# Mutating an antibody against a DUF302 protein

The starting design is an antibody Fv that sits across the β-strands of a DUF302 domain-containing protein from Caldilineaceae.

Target sequence: MDVASFIEETLLGLAGIPQIVDSMVNVEGPVADGFGFVDDALYLRFYFNERTGTTAFALIQSDERVWGIDCDNRRGWHLHPVDAAQRHEPSDPKTIGEIMGLIAAALEAIVSSAS

Starting design: VH: EVQLVQSGAEVKKPGASVKVSCKASGYTFTILNIYWVRQAPGQGLEWIGEIIIEFDVTNFNEKFKSRATLTVDTSTSTAYLELSSLRSEDTAVYYCARLFPRQYWGQGTLVTVSS VL: DIQMTQSPSSLSASVGDRVTITCKASQNIYISLAWFQQKPGKAPKGLIYSASKLLSGVPSRFSGSGSGTDFTLTISSLQPEDFATYYCQQLYNNPFTFGQGTKVEIK

This is the structural model for those sequences.
């Protein structure tokens, strides 16, 4: 997967998540680094490096990671579940579409517990 | 509260190097990028570069790439800018910042380069 | 590099006036634009992210609009504390360049 495909699939997926009202992405060579916003206190941070294959998605609430899923060459895919975001749980490889489903579920859980 | 606290003012001669520190508190240091910006006296703002701390990636304004180094010490939650081969044109206030999504700025570090 | 051009470079206004500042990018930056305020001797303070989103704690008299290349910051009713210099910054592509600033002065 190259940077352009990552961006296209990620932005398409974010457009399908109703809590995400805005996004941005910065591209520097092989790296995409970007955000999907619920507001300025709750947002998705995403990162992709096509050279290394490093891929990360994190939901951040009030300056702390509250959920995440990532992959790197040393550890493979790992999940940081909503109830234990500090934990590194091994996970199967995920497509961007599958990750968007996980993000939507995590956002629903976070928004429901805040109300 | 998020705070970025910078080291004190420096006076340098042309050709020397300077290392400015930026200690972060009030959030998990590694989850968001640290940015470096400068402002010459009476002038506008100029972006120097960023460090993507979680993935150990640096991106520079090409103008500074040959002379600037960005590092971190995660054990002390401190970011560093080192600028070498100083010239009088490098006289400026140097800021560290978190720019996304909420902007938090350090208080600034005046670096004066004079013979 | 993406050049950011602000208009005007300075303006004089009275308390209660509607103030409009524009920022033009030399290429499409979509909505990757921030606005911030700076007073003399102080660090910048953020106002707007993603072209139109108001940061928490920023008064509702501030608003941003635009996309692509043309962006606007509006202060609907200028207050005494709003006399400052305002900058736009594109956050689309390296280097993350700034507009030259717009100084808002008391009339």
């Amino acid at each position: 997967m190259d940077v352009a495909s990552f961006i296209e699939e990620t932005l398409l997926g974010l457009a399908g998540i109703p809590q995400i009202v805005d996004s941005m992405v910065n591209v520097e060579g092989p790296v995409a680094d970007g955000f999907g916003f619920v507001d300025d206190a709750l947002y998705l941070r995403f990162y992709f490096n096509e050279r290394t294959g490093t891929t990360a998605f994190a939901l951040i609430q009030s300056d702390e990671r509250v959920w995440g899923i990532d992959c790197d060459n040393r550890r493979g895919w790992h999940l940081h579940p909503v109830d234990a975001a500090q934990r590194h749980e091994p996970s199967d490889p995920k497509t961007i579409g599958e990750i968007m489903g996980l993000i939507a579920a995590a956002l629903e859980a976070i928004v429901s517990s805040a109300s | 509260e998020v705070q970025l606290v910078q080291s004190g003012a420096e006076v340098k001669k042309p050709g020397a190097s300077v290392k400015v520190s930026c200690k972060a508190s009030g959030y998990t240091f590694t989850i968001l990028n640290i940015y470096w910006v400068r402002q010459a006296p009476g002038q506008g703002l100029e972006w120097i570069g960023e460090i993507i701390i979680e993935f150990d990636v640096t991106n520079f304004n090409e103008k500074f790439k040959s002379r600037a180094t960005l590092t971190v010490d995660t054990s002390t939650s401190t970011a560093y800018l080192e600028l070498s081969s100083l010239r009088s044109e490098d006289t400026a206030v140097y800021y560290c910042a978190r720019l996304f999504p909420r902007q938090y700025w350090g208080q600034g570090t005046l670096v004066t380069v004079s013979s | 590099d993406i050049q950011m051009t602000q208009s005007p470079s300075s303006l004089s206004a009275s308390v209660g006036d509607r103030v409009t500042i524009t920022c033009k990018a030399s290429q499409n930056i979509y909505i990757s634009l921030a606005w911030f305020q700076q007073k003399p001797g102080k660090a910048p303070k953020g106002l707007i992210y993603s072209a139109s989103k108001l940061l928490s704690g920023v008064p509702s008299r501030f608003s941003g609009s635009g996309s692509g290349t043309d962006f606007t910051l509006t202060i609907s009713s200028l207050q005494p504390e709003d006399f400052a210099t305002y900058y736009c910054q594109q956050l689309y592509n390296n280097p993350f360049t700034f507009g030259q600033g717009t100084k808002v002065e008391i009339k």

Antibody residues are marked HC (heavy chain) or LC (light chain), and unmarked residues belong to the target. Numbering runs sequentially along each chain and follows no antibody scheme.

The heavy-chain loops cover a largely hydrophobic surface that includes target Met24, Phe35, Phe37, Tyr43, Tyr47 and Ile60. Acidic residues in the target's loops form salt bridges, Asp63 with HC Arg98 and Asp40 with HC Arg102. The light chain also gathers around Asp40 and reaches Asp22, Asn26 and Glu28.

All structures and binding effects described here are computed predictions, not laboratory findings. Each new design is made from the working design, the best so far, and compared with it.

## 1. HC F55Y and LC N94F

In CDR-H2, HC Phe55 rests against target Tyr47, Thr54 and Ala56, while LC Asn94 in CDR-L3 touches Glu28. What happens when they become tyrosine and phenylalanine, respectively?

Prediction: By the model, this design is much less likely to bind. It cannot be placed reliably on the target, so no contacts show which mutation is responsible.

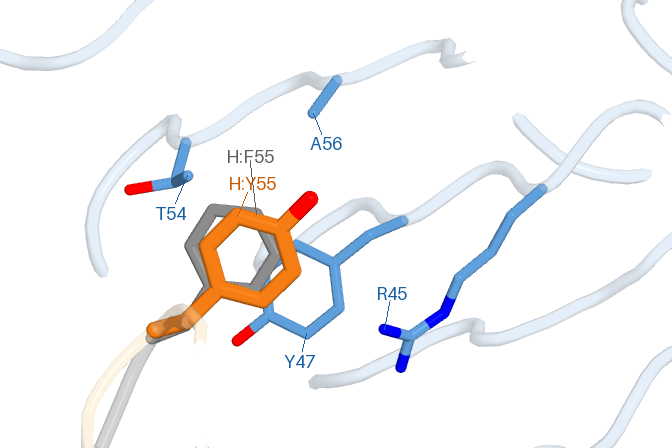
HC F55Y, with the old side chain in gray, the new one in orange, and target Arg45, Tyr47, Thr54 and Ala56 in blue. In every panel, a dashed line is a polar contact in that particular model; some don't hold up in repeat predictions, and the text doesn't count them.

## 2. HC F55Y and LC I31N

What if the same tyrosine is paired with an asparagine in place of LC Ile31, a CDR-L1 residue that only grazes target Asp22 and Ser23?

Prediction: Modelled affinity decreases. HC Tyr55 keeps the phenylalanine's contacts, and LC Asn31 hydrogen-bonds to Asp22 and the Ser23 backbone. Contacts appear at Met24 and Val27, but HC Pro101, LC Tyr49 and LC Leu55 lose their packing against Asp40. That trade may be unfavorable, though the tyrosine could also carry the cost.

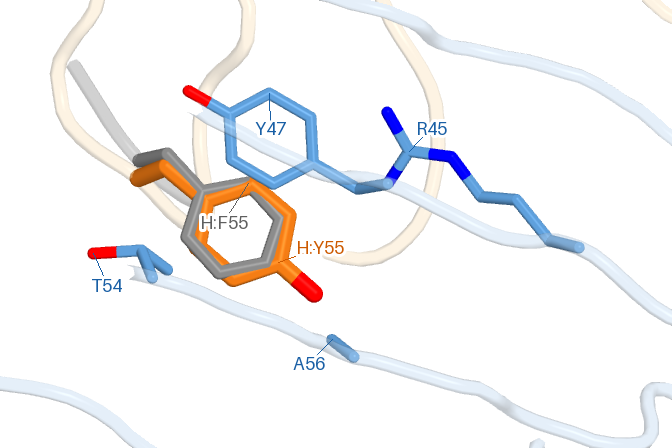
HC F55Y beside target Arg45, Tyr47, Thr54 and Ala56.

## 3. LC S50F

LC Ser50, in CDR-L2, lies just within reach of target Asp22 and Phe37. How does phenylalanine fare here?

Prediction: Computed affinity decreases sharply, and no dependable binding geometry emerges. A bulky ring may not fit where the small serine does.

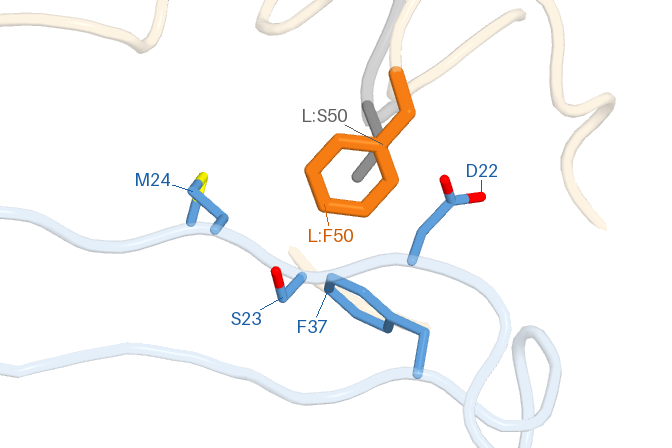
LC S50F with target Asp22, Ser23, Met24 and Phe37.

## 4. HC L99N and LC K53R

HC Leu99 in CDR-H3 has no lasting contact with the target, and LC Lys53 in CDR-L2 leans against Asp22. What follows from changing them to asparagine and arginine?

Prediction: Modelled affinity increases, and both mutations enter the working design. LC Arg53 forms a salt bridge with Asp22 and touches Val21, while LC Ile31 now rests against Asp22. HC Asn99 still has no consistent target partner. Arginine's broad, charged tip plausibly suits the aspartate, but the mutations are not tested separately, so neither can take the credit.

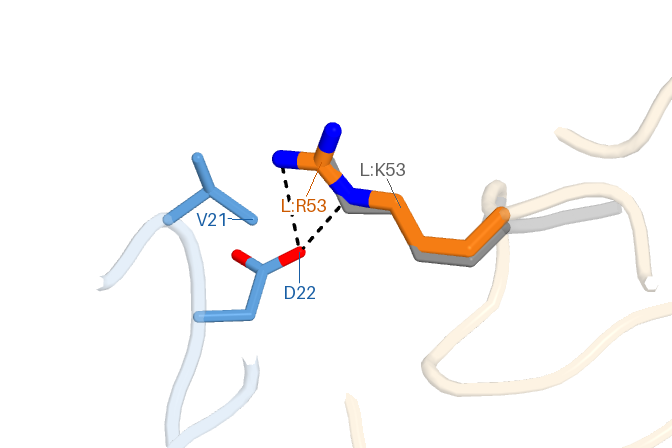
LC K53R next to target Val21 and Asp22.

## 5. HC L32H

From CDR-H1, HC Leu32 nestles among target Phe35, Tyr43 and Ile60. What does histidine do in its place?

Prediction: The antibody is less likely to bind, by the model. HC His32 touches and hydrogen-bonds to Tyr43 but gives up Phe35 and Ile60, and HC Ile31 loses Glu64. New contacts elsewhere, with Asp33 and the Asp63 backbone, apparently do not make up for the lost hydrophobic packing.

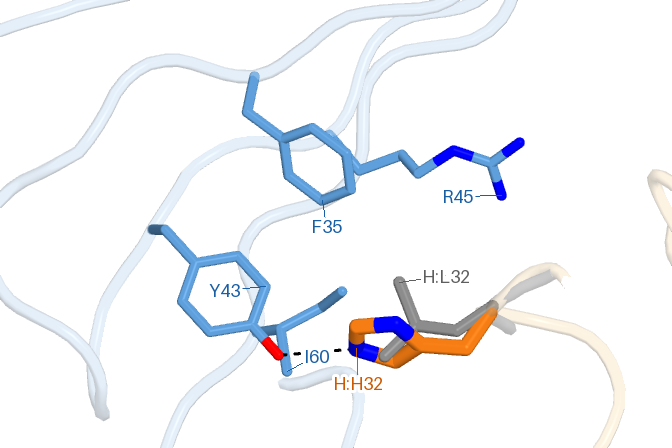
HC L32H among target Phe35, Tyr43, Arg45 and Ile60.

## 6. HC L32H and HC F55Y

What if that histidine replaces HC Leu32 while tyrosine replaces HC Phe55, the residue over target Tyr47, Thr54 and Ala56?

Prediction: There is a large decrease in predicted affinity. HC Tyr55 retains those neighbors, but HC His32 only brushes Tyr43 and Asp63. The result is poorer than with histidine alone, suggesting that tyrosine adds its own penalty.

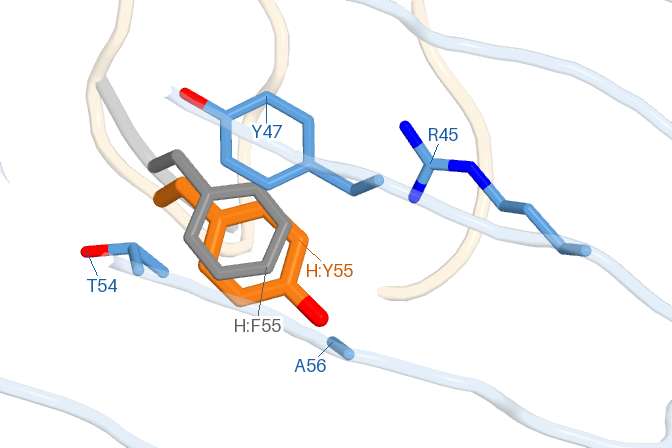
HC F55Y and the target residues Arg45, Tyr47, Thr54 and Ala56.

## 7. HC F55Y

On its own, what does adding a hydroxyl to HC Phe55 do at that same patch?

Prediction: Computed affinity decreases. The ring still meets target Tyr47, Thr54 and Ala56, so the contacts do not explain the loss. One possibility is that the hydroxyl sheds water without finding a hydrogen-bond partner.

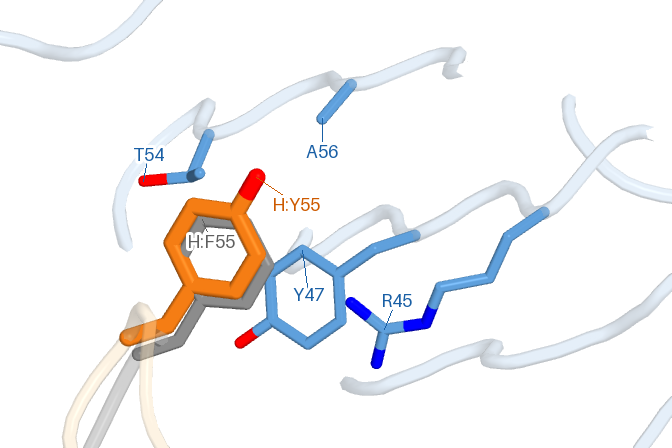
HC F55Y near target Arg45, Tyr47, Thr54 and Ala56.

## 8. LC N94F

LC Asn94 lies against target Glu28. How does the design respond when this residue alone becomes phenylalanine?

Prediction: Modelled affinity is about the same, and the mutation is not kept. The ring also lies against Glu28, and HC Ile52 gains contact with Asp33. The position seems tolerant, so this mutation alone probably does not account for the large loss in design 1, although the working design has since changed.

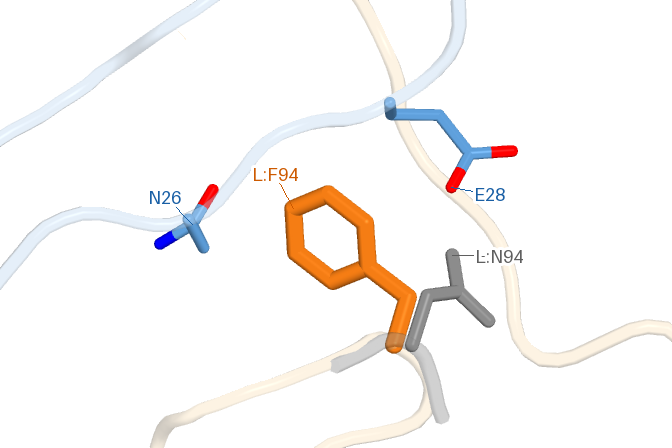
LC N94F beside target Asn26 and Glu28.

## 9. HC I31D

HC Ile31 in CDR-H1 touches target Ile60 and Glu64, and its backbone hydrogen-bonds to Arg45. What is the effect of an aspartate?

Prediction: Binding becomes far less likely, by the model, which finds no convincing placement for the antibody. Aspartate probably sacrifices the hydrophobic contact with Ile60 while bringing a negative charge close to Glu64.

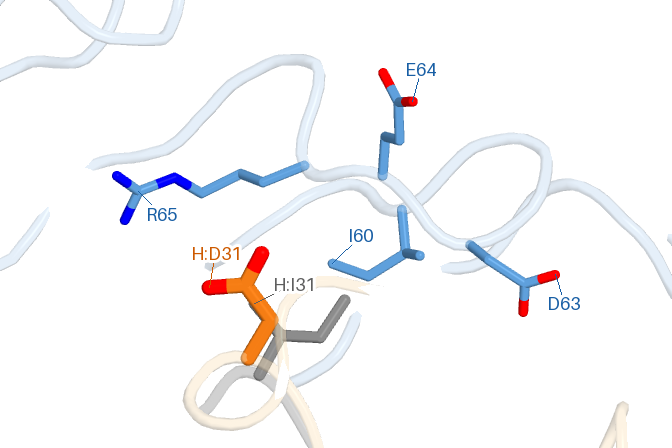
HC I31D with target Ile60, Asp63, Glu64 and Arg65.

## 10. LC Y92N

LC Tyr92, in CDR-L3, hydrogen-bonds to target Asn26 through its backbone. What happens with the smaller asparagine?

Prediction: Computed affinity increases, and the mutation joins the working design. LC Asn92 only skims Val25, Asn26 and Val27, and the backbone bond is gone, so the contacts leave the gain unexplained. Perhaps the loop settles more easily without the large ring.

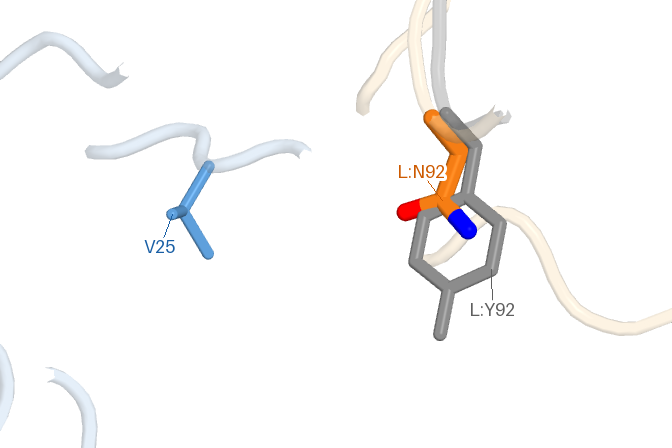
LC Y92N near target Val25.

## 11. HC R102K and LC L55M

Target Asp40 forms a salt bridge with HC Arg102 of CDR-H3 and touches LC Leu55 of CDR-L2. How do lysine and methionine, respectively, compare?

Prediction: Modelled affinity decreases steeply. HC Lys102 hydrogen-bonds to the Asp40 backbone in place of the salt bridge, and LC Met55 makes no persistent contact. Among other shifts, LC Tyr49 and LC Arg53 form new bonds to Asp40, while HC Leu32 loses Tyr43. The original fit around Asp40 appears to depend on shape as well as charge, though either mutation could be responsible.

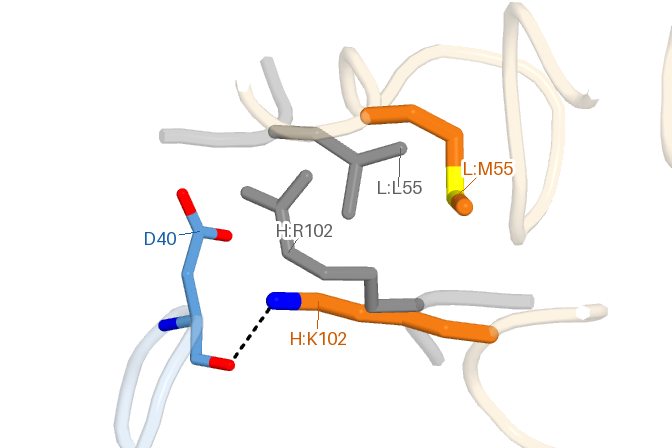
HC R102K and LC L55M around target Asp40.

## 12. HC L32P and HC F55L

HC Leu32 contacts target Phe35, Tyr43 and Ile60, and HC Phe55 covers Tyr47, Thr54 and Ala56. What comes of proline at the first position and leucine at the second?

Prediction: The model rates this design much less likely to bind and gives no trustworthy complex. Proline may distort CDR-H1, and leucine may cover less of its patch, but their effects cannot be separated.

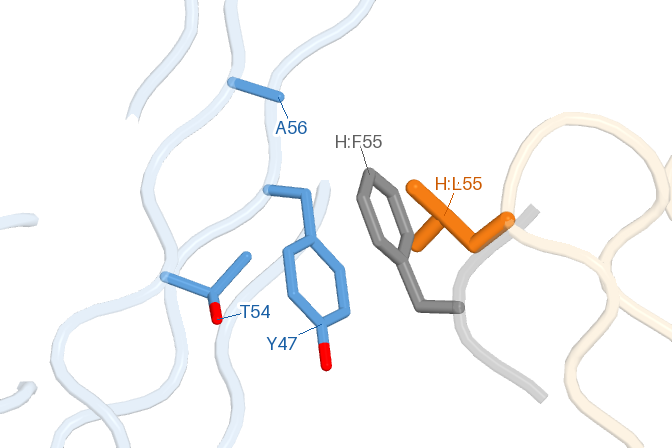
HC F55L beside target Tyr47, Thr54 and Ala56.

## 13. LC R53W

LC Arg53 touches target Val21 and pairs with the charge of Asp22. What if it becomes tryptophan?

Prediction: A large decrease in computed affinity follows. The ring lies against Val21, Asp22 and Asp39 but cannot form the salt bridge. LC Ile31 also loses Asp22, HC Ile31 loses its bond to Arg45, and contact with Phe35 passes from HC Phe100 to HC Asn99. Beside these acidic residues, positive charge seems more useful than bulk.

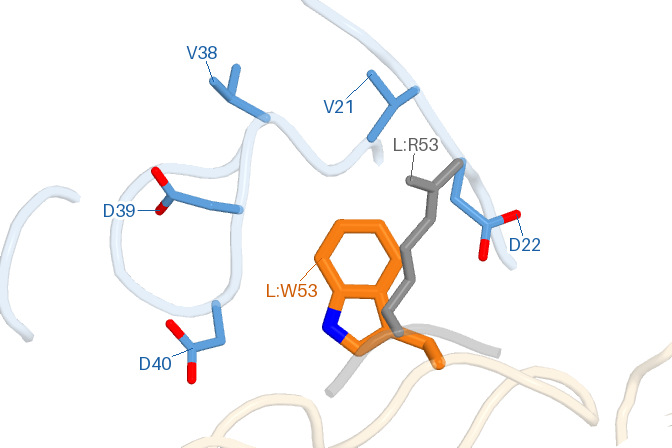
LC R53W with target Val21, Asp22, Val38, Asp39 and Asp40.

## 14. HC Y27K

HC Tyr27 in CDR-H1 rests against target Asp63. How does a positively charged lysine fare there?

Prediction: Modelled affinity decreases greatly, and the antibody's position becomes uncertain. Asp63 already has a charge partner in HC Arg98, and the tyrosine ring may be needed to support the loop's shape.

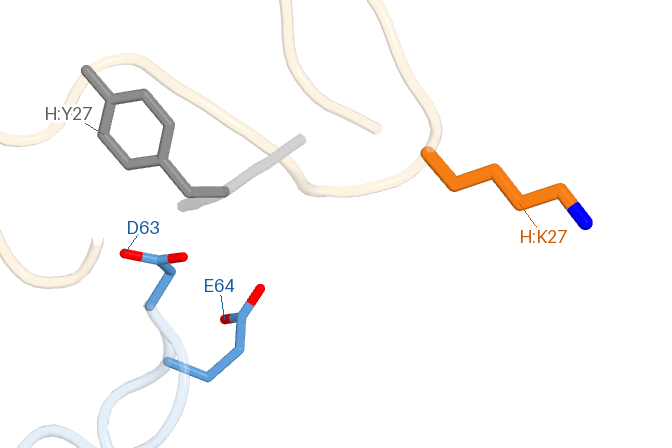
HC Y27K, laid onto the earlier design's pose, near target Asp63 and Glu64.

## 15. HC F100G

In the working design, HC Phe100 of CDR-H3 sits against target Met24, Phe35 and Phe37. What happens when glycine removes the side chain?

Prediction: The design is more likely to bind, by the model, and becomes the working design. HC Gly100 makes only glancing contact with Phe35 and Tyr43, and LC Leu91 loses Met24. These losses do not explain the improvement. Glycine may relieve crowding or permit a more favorable backbone turn before HC Pro101.

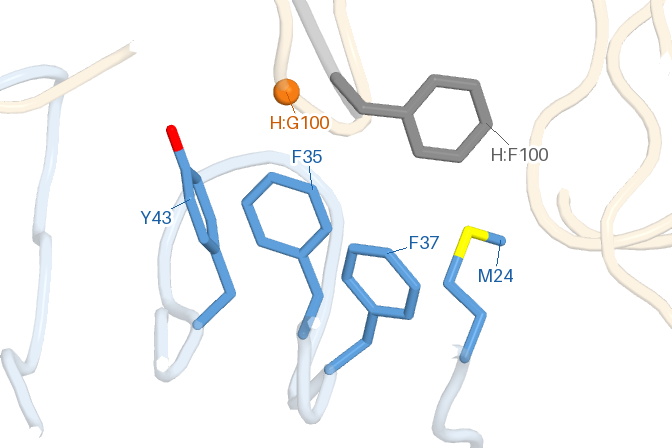
HC F100G among target Met24, Phe35, Phe37 and Tyr43.

## 16. LC N92S and LC F96Y

In CDR-L3, LC Asn92 skims target Val25 through Val27, and LC Phe96 touches Asn26. What do serine and tyrosine, respectively, change?

Prediction: Computed affinity is essentially unchanged, and neither mutation is kept. The LC Ser92 backbone hydrogen-bonds to Asn26, as does LC Tyr96, which also preserves the ring contact. These bonds may simply replace similar ones with water.

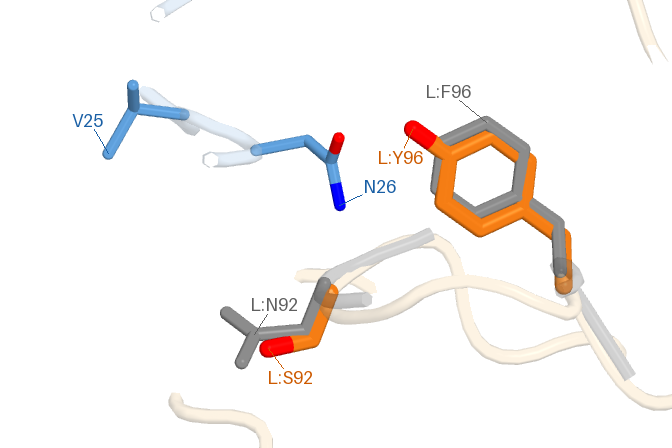
LC N92S and LC F96Y beside target Val25 and Asn26.

## 17. HC R98Y

HC Arg98, at the base of CDR-H3, forms a salt bridge with target Asp63. What is the effect of tyrosine?

Prediction: By the model, binding is far less likely, and no reliable arrangement of the complex is found. Loss of the charge pair is a plausible cause, though the ring could also disturb the loop.

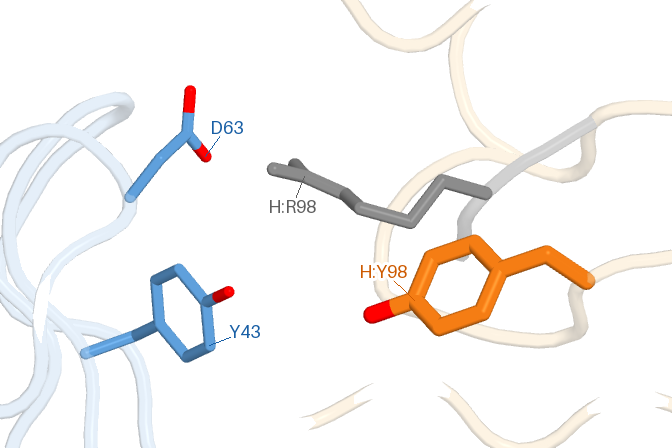
HC R98Y near target Tyr43 and Asp63.

## Which design comes out best?

Design 15 is the best overall, with a predicted affinity far above that of the start. It carries HC L99N, HC F100G, LC K53R and LC Y92N, and its interface is modelled with confidence.

Final design: VH: EVQLVQSGAEVKKPGASVKVSCKASGYTFTILNIYWVRQAPGQGLEWIGEIIIEFDVTNFNEKFKSRATLTVDTSTSTAYLELSSLRSEDTAVYYCARNGPRQYWGQGTLVTVSS VL: DIQMTQSPSSLSASVGDRVTITCKASQNIYISLAWFQQKPGKAPKGLIYSASRLLSGVPSRFSGSGSGTDFTLTISSLQPEDFATYYCQQLNNNPFTFGQGTKVEIK

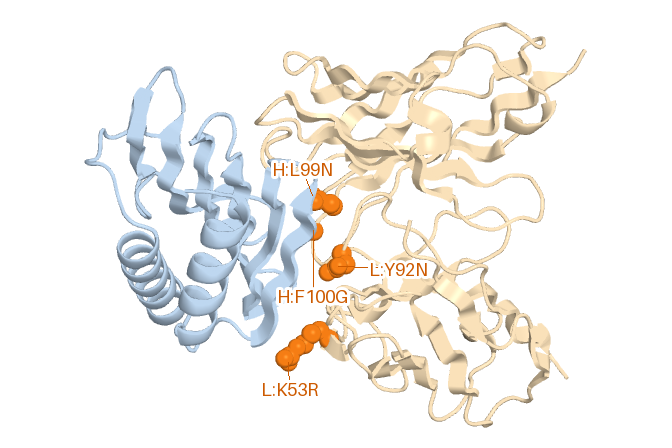
The whole final complex, with the target in pale blue, the antibody in pale orange and the side chains that differ from the start as orange spheres.

## What does this target want from a binder?

The predictions favor arginines facing the target's aspartates: HC Arg98 at Asp63, HC Arg102 at Asp40 and LC Arg53 at Asp22. Aromatic replacements for HC Arg98 or LC Arg53 are strongly disfavored, while the evidence for HC Arg102 comes from a paired mutation. Uncharged residues flank these salt bridges, including HC Tyr27 at Asp63, and LC Tyr49, LC Leu55 and LC Ser56 at Asp40. A nearby acid is not reason enough to add a positive charge, as HC Y27K suggests.

Over the strands, the model prefers hydrophobic side chains: HC Ile31 against Ile60, HC Leu32 against Phe35 and Ile60, and HC Phe55 against Tyr47, Thr54 and Ala56. The more polar replacements tried at these positions all lower predicted affinity, even when they add only a hydroxyl. Nearby, HC Asn33 supplies hydrogen bonds to Asp33 and Arg45, though it is never varied.

Elsewhere, the predictions favor small residues over aromatic rings, with glycine at HC 100, serine at LC 50 and asparagine, or perhaps serine, at LC 92. Extra contacts alone do not reliably raise predicted affinity. The favored binder keeps its salt bridges and hydrophobic anchors, and avoids bulk at these small positions.